How does a small helical protein hold on to a surface that mixes charged side chains with shallow nonpolar patches? Its charges need suitable partners, because burying them costs contact with water, and its nonpolar groups need to fit where there is little room. The target here is a bacterial Rrf2 family transcriptional regulator, and the binder is a 94-residue minibinder. Every structure and outcome below comes from computation, with nothing measured at the bench.

Target sequence: MKLTTKGRYGLRLMLELARHYGQGPVLVDRIAQNQALSPHYVHVLVTPLKTAGLVRSLRGPNGGYELAKPPAEITAFDIIQALEGDISLVQCTDDHALCQRAGHCVSQSLWAKIDAAVEEILQTRTLDTLLHEQLQHEQEHPLMFHI

Starting binder: GIIKKLEKLLKKLEKLAKKLDPEDRKAALNNINSYRKRIKRIKRYAKFAKSLKSKKLKKEMKAIVRKKKKTSLKLMKSRLKDMKKGLKEEAAAQ

A model of the two together, with the target as the first chain:
């Protein structure tokens, strides 16, 4: 498995949408500004998220992007799979790797266990839990003002 | 079972994806292919588990396969229904 900048920035984009969930769509230029991304790259991130049913676009003068469902119903797994594709540590040709390793079972079992562990972590972390952790971290590290 | 239902739903999603503009269609088909690869890997892990001679490794692999069938495939059904809604909304917008 390789997490690219696409997965990292995509997760940050989804956290921003979660922060505004229920407050109307977020404009493309606002997302681009807040995430320090070009509007084109915001489009690159959003396209697979829309086709996966995680984000929807709204038209009109107050249009933009918003989550297609509540943050508690969206997992990190959903986001990373939409952006990065199939999440697997076993060689890039999954079928060929399993077929071609006749007789040696220990390494295949190890990779299967690691794959299951990664999937479990991603499946158990919702966008809602990640947002809560982000907001809690912001509370613990506010701007210092001693006066 | 659940695998056949998921494969049927993936075929329906593929038909919906082909109605989209090229860029959106490519992203949708990539998502669909990713789910197909995951199903195929679960099938191969099940076959691999049956072929193992070590009782320890066989037990571990069967537990992994059982967990993937119980949770991962069930959650995939919900995700494919979300994708269906998203593909329909995109096609209508185009």
């Amino acid at each position: 498995m390789k997490l690219t900048t696409k997965g990292r920035y995509g997760l940050r984009l989804m956290l921003e949408l979660a922060r505004h969930y229920g407050q109307g769509p977020v404009l493309v230029d606002r997302i681009a500004q807040n995430q320090a991304l070009s509007p084109h790259y915001v489009h690159v991130l959003v396209t697979p998220l829309k086709t996966a049913g995680l984000v929807r676009s709204l038209r009109g003068p107050n249009g933009g992007y918003e989550l297609a469902k509540p943050p508690a119903e969206i997992t990190a797994f959903d986001i990373i799979q939409a952006l990065e594709g199939d999440i697997s540590l076993v060689q890039c040709t999954d079928d060929h790797a399993l077929c071609q390793r006749a007789g040696h079972c220990v390494s295949q079992s190890l990779w299967a266990k690691i794959d299951a562990a990664v999937e479990e972590i991603l499946q158990t972390r919702t966008l809602d839990t990640l947002l809560h952790e982000q907001l809690q971290h912001e509370q613990e590290h506010p701007l210092m003002f001693h006066i | 079972g659940i695998i056949k239902k998921l494969e049927k739903l993936l075929k329906k999603l593929e038909k919906l994806a082909k109605k989209l503009d090229p860029e959106d269609r490519k992203a949708a088909l990539n998502n669909i292919n990713s789910y197909r690869k995951r199903i195929k890997r679960i099938k191969r892990y099940a076959k691999f588990a049956k072929s193992l001679k070590s009782k320890k490794l066989k037990k571990e692999m069967k537990a992994i396969v059982r967990k993937k069938k119980k949770t991962s495939l069930k959650l995939m059904k919900s995700r494919l229904k979300d994708m269906k809604k998203g593909l329909k909304e995109e096609a209508a917008a185009q």

The binder meets the target mainly through its second and third helices. Each variant is compared with the reference, the best design so far, which is initially the starting binder. Edits always name binder residues.

Does p.Leu87Met, in helix 3, make a stronger binder, a weaker one, or no difference?

Prediction: A weaker binder, so the reference stays. Leu87 rests against target Thr51, whereas methionine finds no stable partner. Nearby, binder Ala27 trades target Pro48 for Thr51, and binder Ala28 loses Thr51. Branched leucine may fit this spot better than a flexible, unbranched chain.

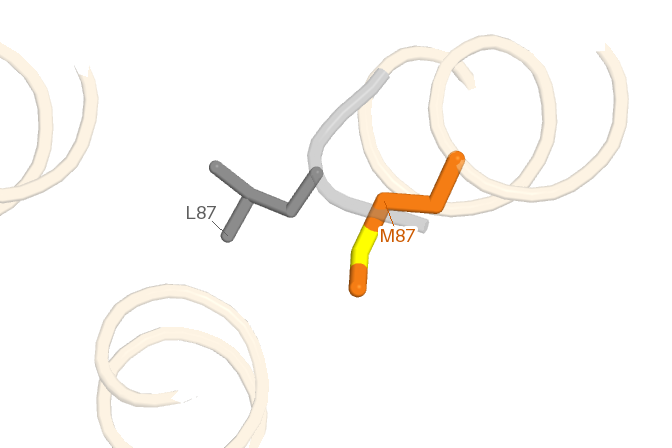
The p.Leu87Met site, with the old side chain gray and the new one orange; target residues, blue in these close-ups, are too distant to appear here. These views use one predicted model apiece and draw its polar contacts as dashes; only those that persist from model to model count as bonds in the text.

Would p.Arg79Tyr, also in helix 3, be worth keeping?

Prediction: No, binding declines sharply. Arg79 lies against target Phe77 and Asp78, forms a salt bridge with Asp78 and hydrogen-bonds to Gln123. Tyrosine gives up all of this for contact with target Ala52. A neutral ring probably cannot replace a long cation beside that aspartate.

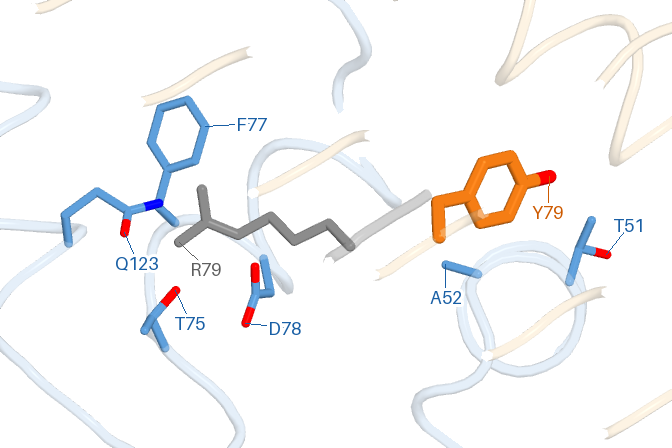
The p.Arg79Tyr edit with target Ala52, Phe77, Asp78 and Gln123.

Should the helix 3 pair p.Glu60Ile and p.Glu89Gln be a priority to make?

Prediction: No particular reason; binding is about the same, and the reference stays. Isoleucine loses the salt bridge from Glu60 to target Lys113 and gains no lasting contact. Position 89 only grazes target Arg56 either way. The bridge seems dispensable, perhaps because water competes for both charges.

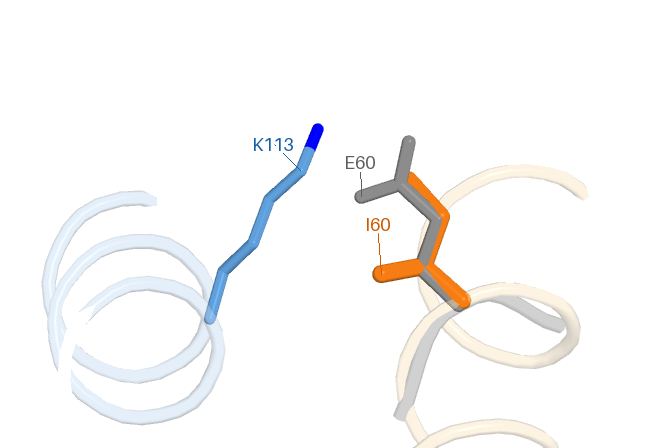
The p.Glu60Ile edit with target Lys113.

Where does p.Arg41Asn in helix 2, together with p.Leu87Ser, belong: stronger, weaker or unchanged?

Prediction: Much weaker, and the pair is dropped. Arg41 has a salt bridge to target Asp86 and a hydrogen bond to Ser88, while the shorter, neutral asparagine manages only a hydrogen bond to Asp86. Ser87 loses target Thr51, as methionine did, and the binder shifts on the target. Either edit, or both, could be responsible.

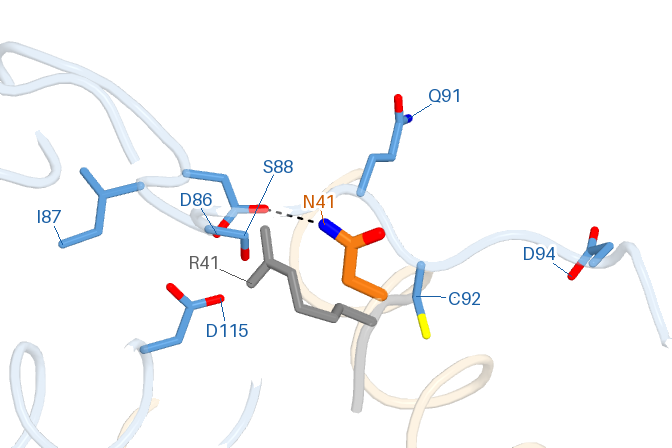
The p.Arg41Asn edit with target residues including Asp86, Ser88 and Asp115.

If p.Phe48Leu were adopted in helix 2, would it earn its place?

Prediction: Yes, binding improves, and this variant becomes the reference. Leucine touches the same target residues as phenylalanine, Cys105 and Gln108. Elsewhere, binder Tyr35 gains a hydrogen bond to target Gln81, and binder Arg38 settles against Gln81 while losing its bridge to Asp86. The smaller side chain may let the helix seat more comfortably, though the contacts alone do not explain the gain.

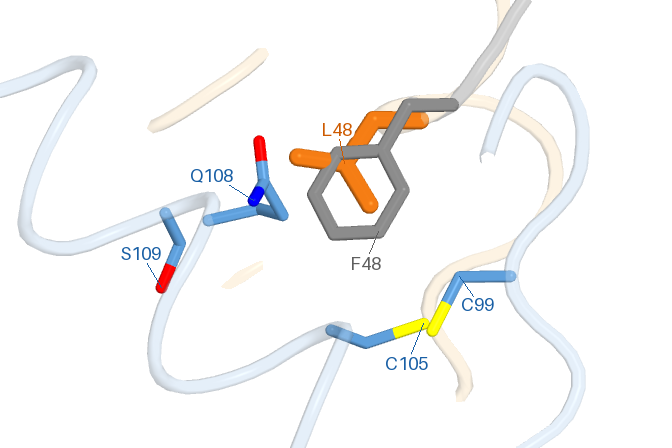
The p.Phe48Leu edit with target Cys99, Cys105, Gln108 and Ser109.

Does p.Ile64Leu, in helix 3, deserve priority?

Prediction: Not especially; binding holds level, so Ile64 stays. Both isomers lie against target Ala112 and Lys113, and leucine also reaches Ala116. This patch appears to accept either shape, and an extra contact need not bring an advantage.

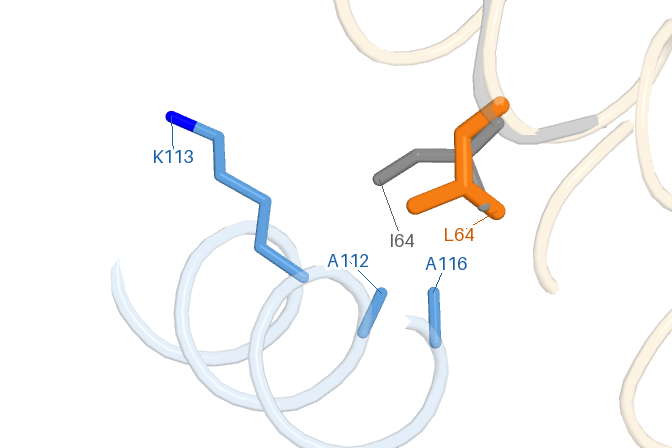
The p.Ile64Leu edit with target Ala112, Lys113 and Ala116.

Is a variant with p.Arg44Asp in helix 2 and p.Leu57Tyr in helix 3 stronger, weaker or much the same?

Prediction: Much the same, and neither edit is kept. Position 44 exchanges a hydrogen bond to target Gln108 for contact with Leu98 and Cys99. Tyr57 keeps leucine's contact with target Val106 and adds Ser109. Both positions may be permissive, although opposing effects could cancel.

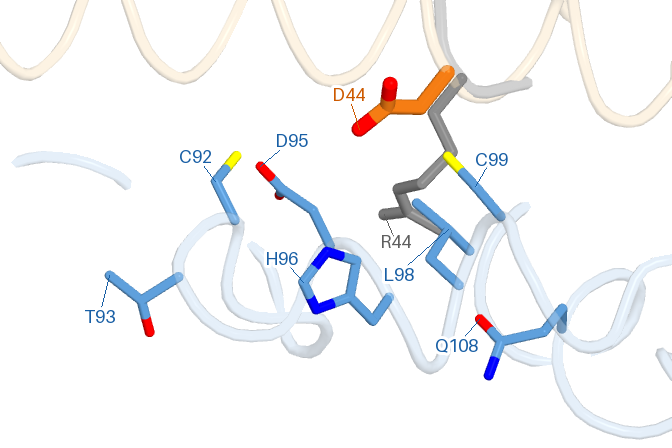
The p.Arg44Asp edit with target residues including Leu98, Cys99 and Gln108.

Would binding benefit from p.Ser72Tyr in helix 3?

Prediction: No, it declines steeply, and serine stays. Tyrosine preserves serine's hydrogen bond to target Glu119 and adds contact with Phe77, which looks attractive locally. However, helix 2 loses contacts with target Thr51 and the Asp86 backbone, and its hydrogen bond to Gln81 passes from binder Tyr35 to Ser34. The rigid ring may disturb how the neighboring helix sits.

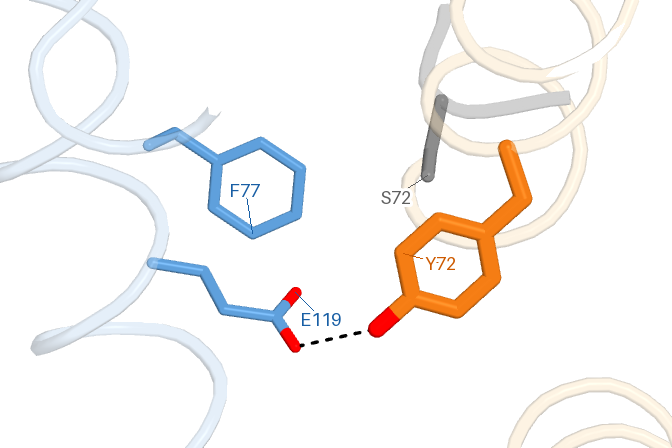
The p.Ser72Tyr edit with target Phe77 and Glu119.

Should p.Arg38Asn in helix 2, combined with p.Leu52Phe in the following loop, move up the queue?

Prediction: No, move it down; binding falls a long way. Arg38 lies against target Phe77 and Gln81, hydrogen-bonds to Gln81 and pairs with Glu119. Asparagine holds none of these. Phe52 retains leucine's contact with target Cys105 and adds Ser109. Losing the arginine is the likelier cause, but the two edits are not tested separately.

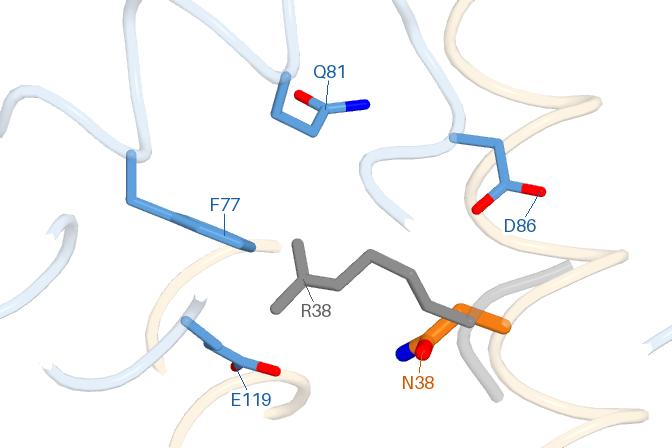
The p.Arg38Asn edit with target Phe77, Gln81, Asp86 and Glu119.

Which outcome fits p.Lys37Ala in helix 2: stronger, weaker or no change?

Prediction: No real change, so the reference stands. Lys37 touches target Asp86 without forming a salt bridge, and alanine still makes that contact. The lysine's charge apparently contributes little, despite its acidic neighbor.

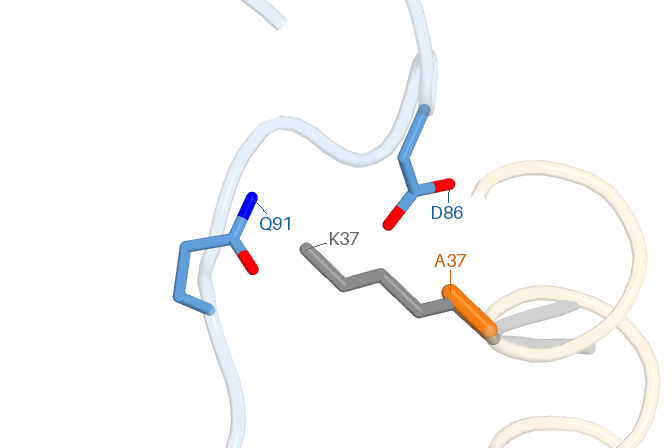
The p.Lys37Ala edit with target Asp86 and Gln91.

Is p.Met61Leu, in helix 3, worth adopting?

Prediction: Not especially; binding barely changes, and methionine stays. Met61 rests on target Ser109 and Ala112, whereas the shorter leucine only brushes Ala112. Close packing here seems to be optional.

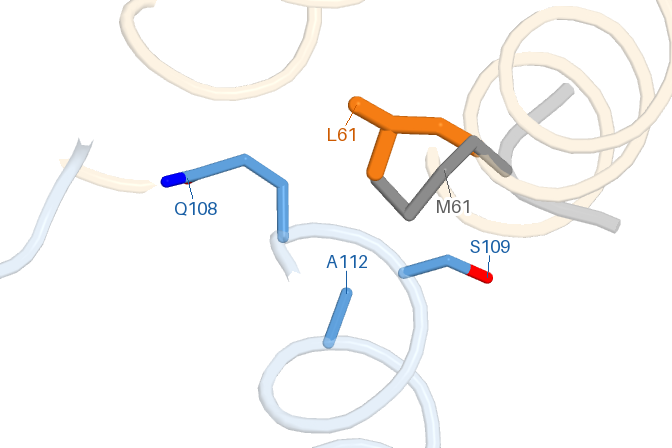
The p.Met61Leu edit with target Gln108, Ser109 and Ala112.

Is there a case for making p.Asp24Leu, in helix 2, ahead of other variants?

Prediction: No particular case; binding is similar, and the edit is set aside. Asp24 scarcely reaches target Thr47 and Thr51, while leucine sits against Thr51. Binder Lys68 gains a bridge to target Asp115, but binder Tyr35 and Arg38 lose their hydrogen bonds to Gln81. Gains and losses may offset each other.

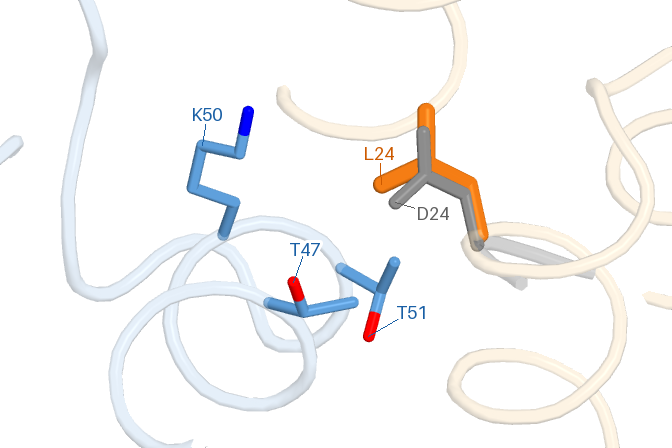
The p.Asp24Leu edit with target Thr47, Lys50 and Thr51.

How would you sort p.Glu60Asp: stronger, weaker or unchanged?

Prediction: Essentially unchanged, so glutamate stays. The shorter acid keeps the salt bridge to target Lys113 and also lies against that side chain. Together with the earlier isoleucine variant, this suggests that position 60 is undemanding about length and charge.

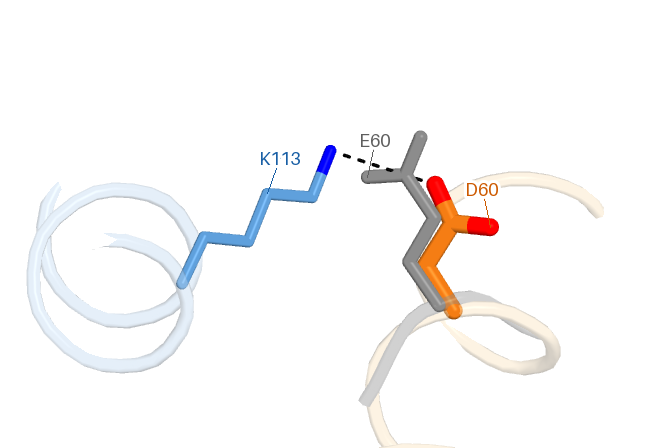
The p.Glu60Asp edit with target Lys113.

Would p.Lys47Arg in helix 2 and p.Leu57Met in helix 3 be worth keeping together?

Prediction: Not particularly; binding hardly moves, and the reference stays. Neither cation at position 47 has a consistent partner on the target. Methionine covers target Val106 as leucine and tyrosine do, so several sizeable side chains seem able to do that job.

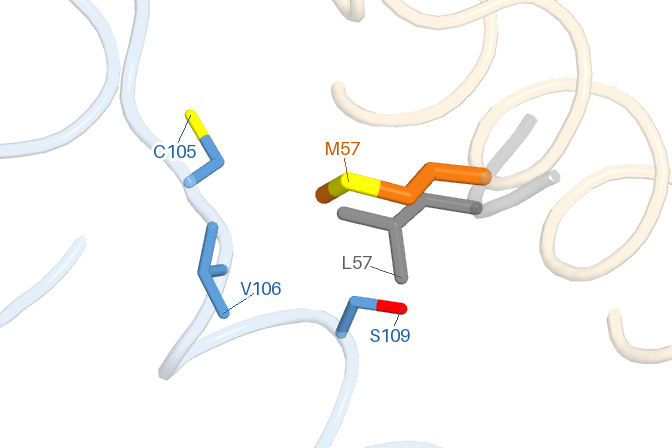
The p.Leu57Met edit with target Cys105, Val106 and Ser109.

Should p.Ser34Ala in helix 2, paired with p.Ser72Arg, be given priority?

Prediction: Yes, binding rises, and this variant becomes the reference. Ser34 touches target Gly85 and hydrogen-bonds to the Asp86 backbone. Alanine gives up that bond but nestles against Gln81, Gly85 and Asp86. Arg72 replaces serine's hydrogen bond to target Glu119 with salt bridges to Glu119 and Glu120, and lies along Gln123. Since tyrosine fared poorly here, a flexible cation may suit this acidic patch better than a ring. The credit nevertheless belongs to the pair, as neither edit is tested alone.

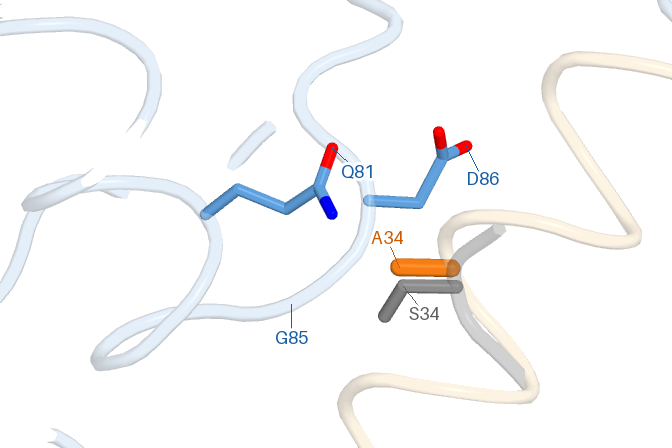
The p.Ser34Ala edit with target Gln81, Gly85 and Asp86.

Do p.Glu23Tyr and p.Ala28Tyr, both in helix 2, give a stronger, weaker or equivalent binder?

Prediction: A far weaker one, so the reference stays. Tyr23 exchanges glutamate's hydrogen bond to target His43 for packing and a hydrogen bond with Thr47. Tyr28 presses on target Thr51, which alanine only skims. The binder shifts, and its Asn31 and Ala34 lose target Gln81. The added bulk may push the helix out of register, though neither ring can be singled out.

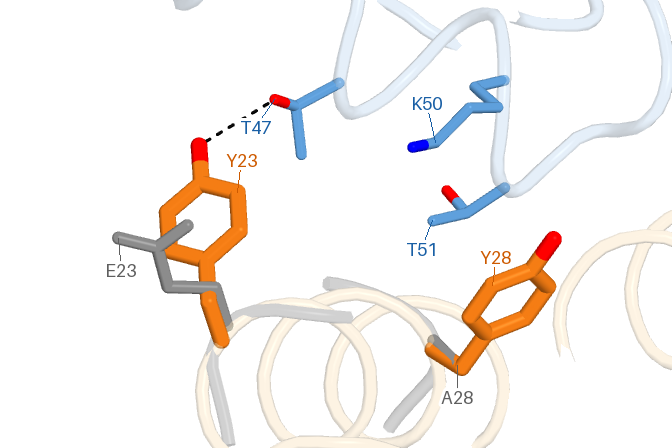
The p.Glu23Tyr and p.Ala28Tyr edits with target Thr47, Lys50 and Thr51.

The best design overall carries p.Ser34Ala, p.Phe48Leu and p.Ser72Arg. It is predicted to bind better than the starting binder, and its interface is modelled with confidence.

Final binder: GIIKKLEKLLKKLEKLAKKLDPEDRKAALNNINAYRKRIKRIKRYAKLAKSLKSKKLKKEMKAIVRKKKKTRLKLMKSRLKDMKKGLKEEAAAQ

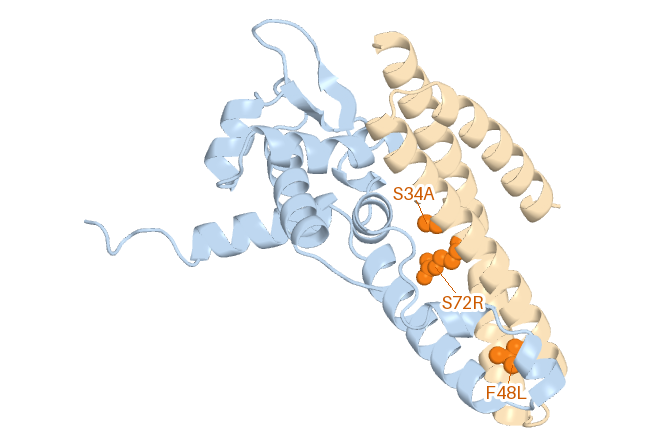
The whole final complex, with the target pale blue, the binder pale orange and the side chains that differ from the start as orange spheres.

What, then, does this target want? Above all, the predictions favor long, positively charged side chains facing its acidic residues. Binder Arg79 pairs with target Asp78, Arg38 with Glu119, Arg41 with Asp86 and Asp115, and Arg72 with Glu119 and Glu120. The evidence is clearest for Arg79, since the other three arginines change only in paired edits.

At the nonpolar contacts, the predictions favor modest size: binder Leu48 against target Cys105 and Gln108, and Leu87 against Thr51. Alongside Arg72, they also favor a small Ala34 beside target Gln81 and Gly85. Binder positions 24, 37, 44, 47, 57, 60, 61, 64 and 89 tolerate the replacements tried, some of them in pairs, without predicted gain.

The predictions argue against tyrosine at binder position 72 or 79, tyrosines at 23 and 28 together, and methionine at 87. They also caution against shortening Arg38 or Arg41 to asparagine. Here, a new local contact is a poor bargain when it comes with the loss of a well-placed charge or of the seating of helix 2.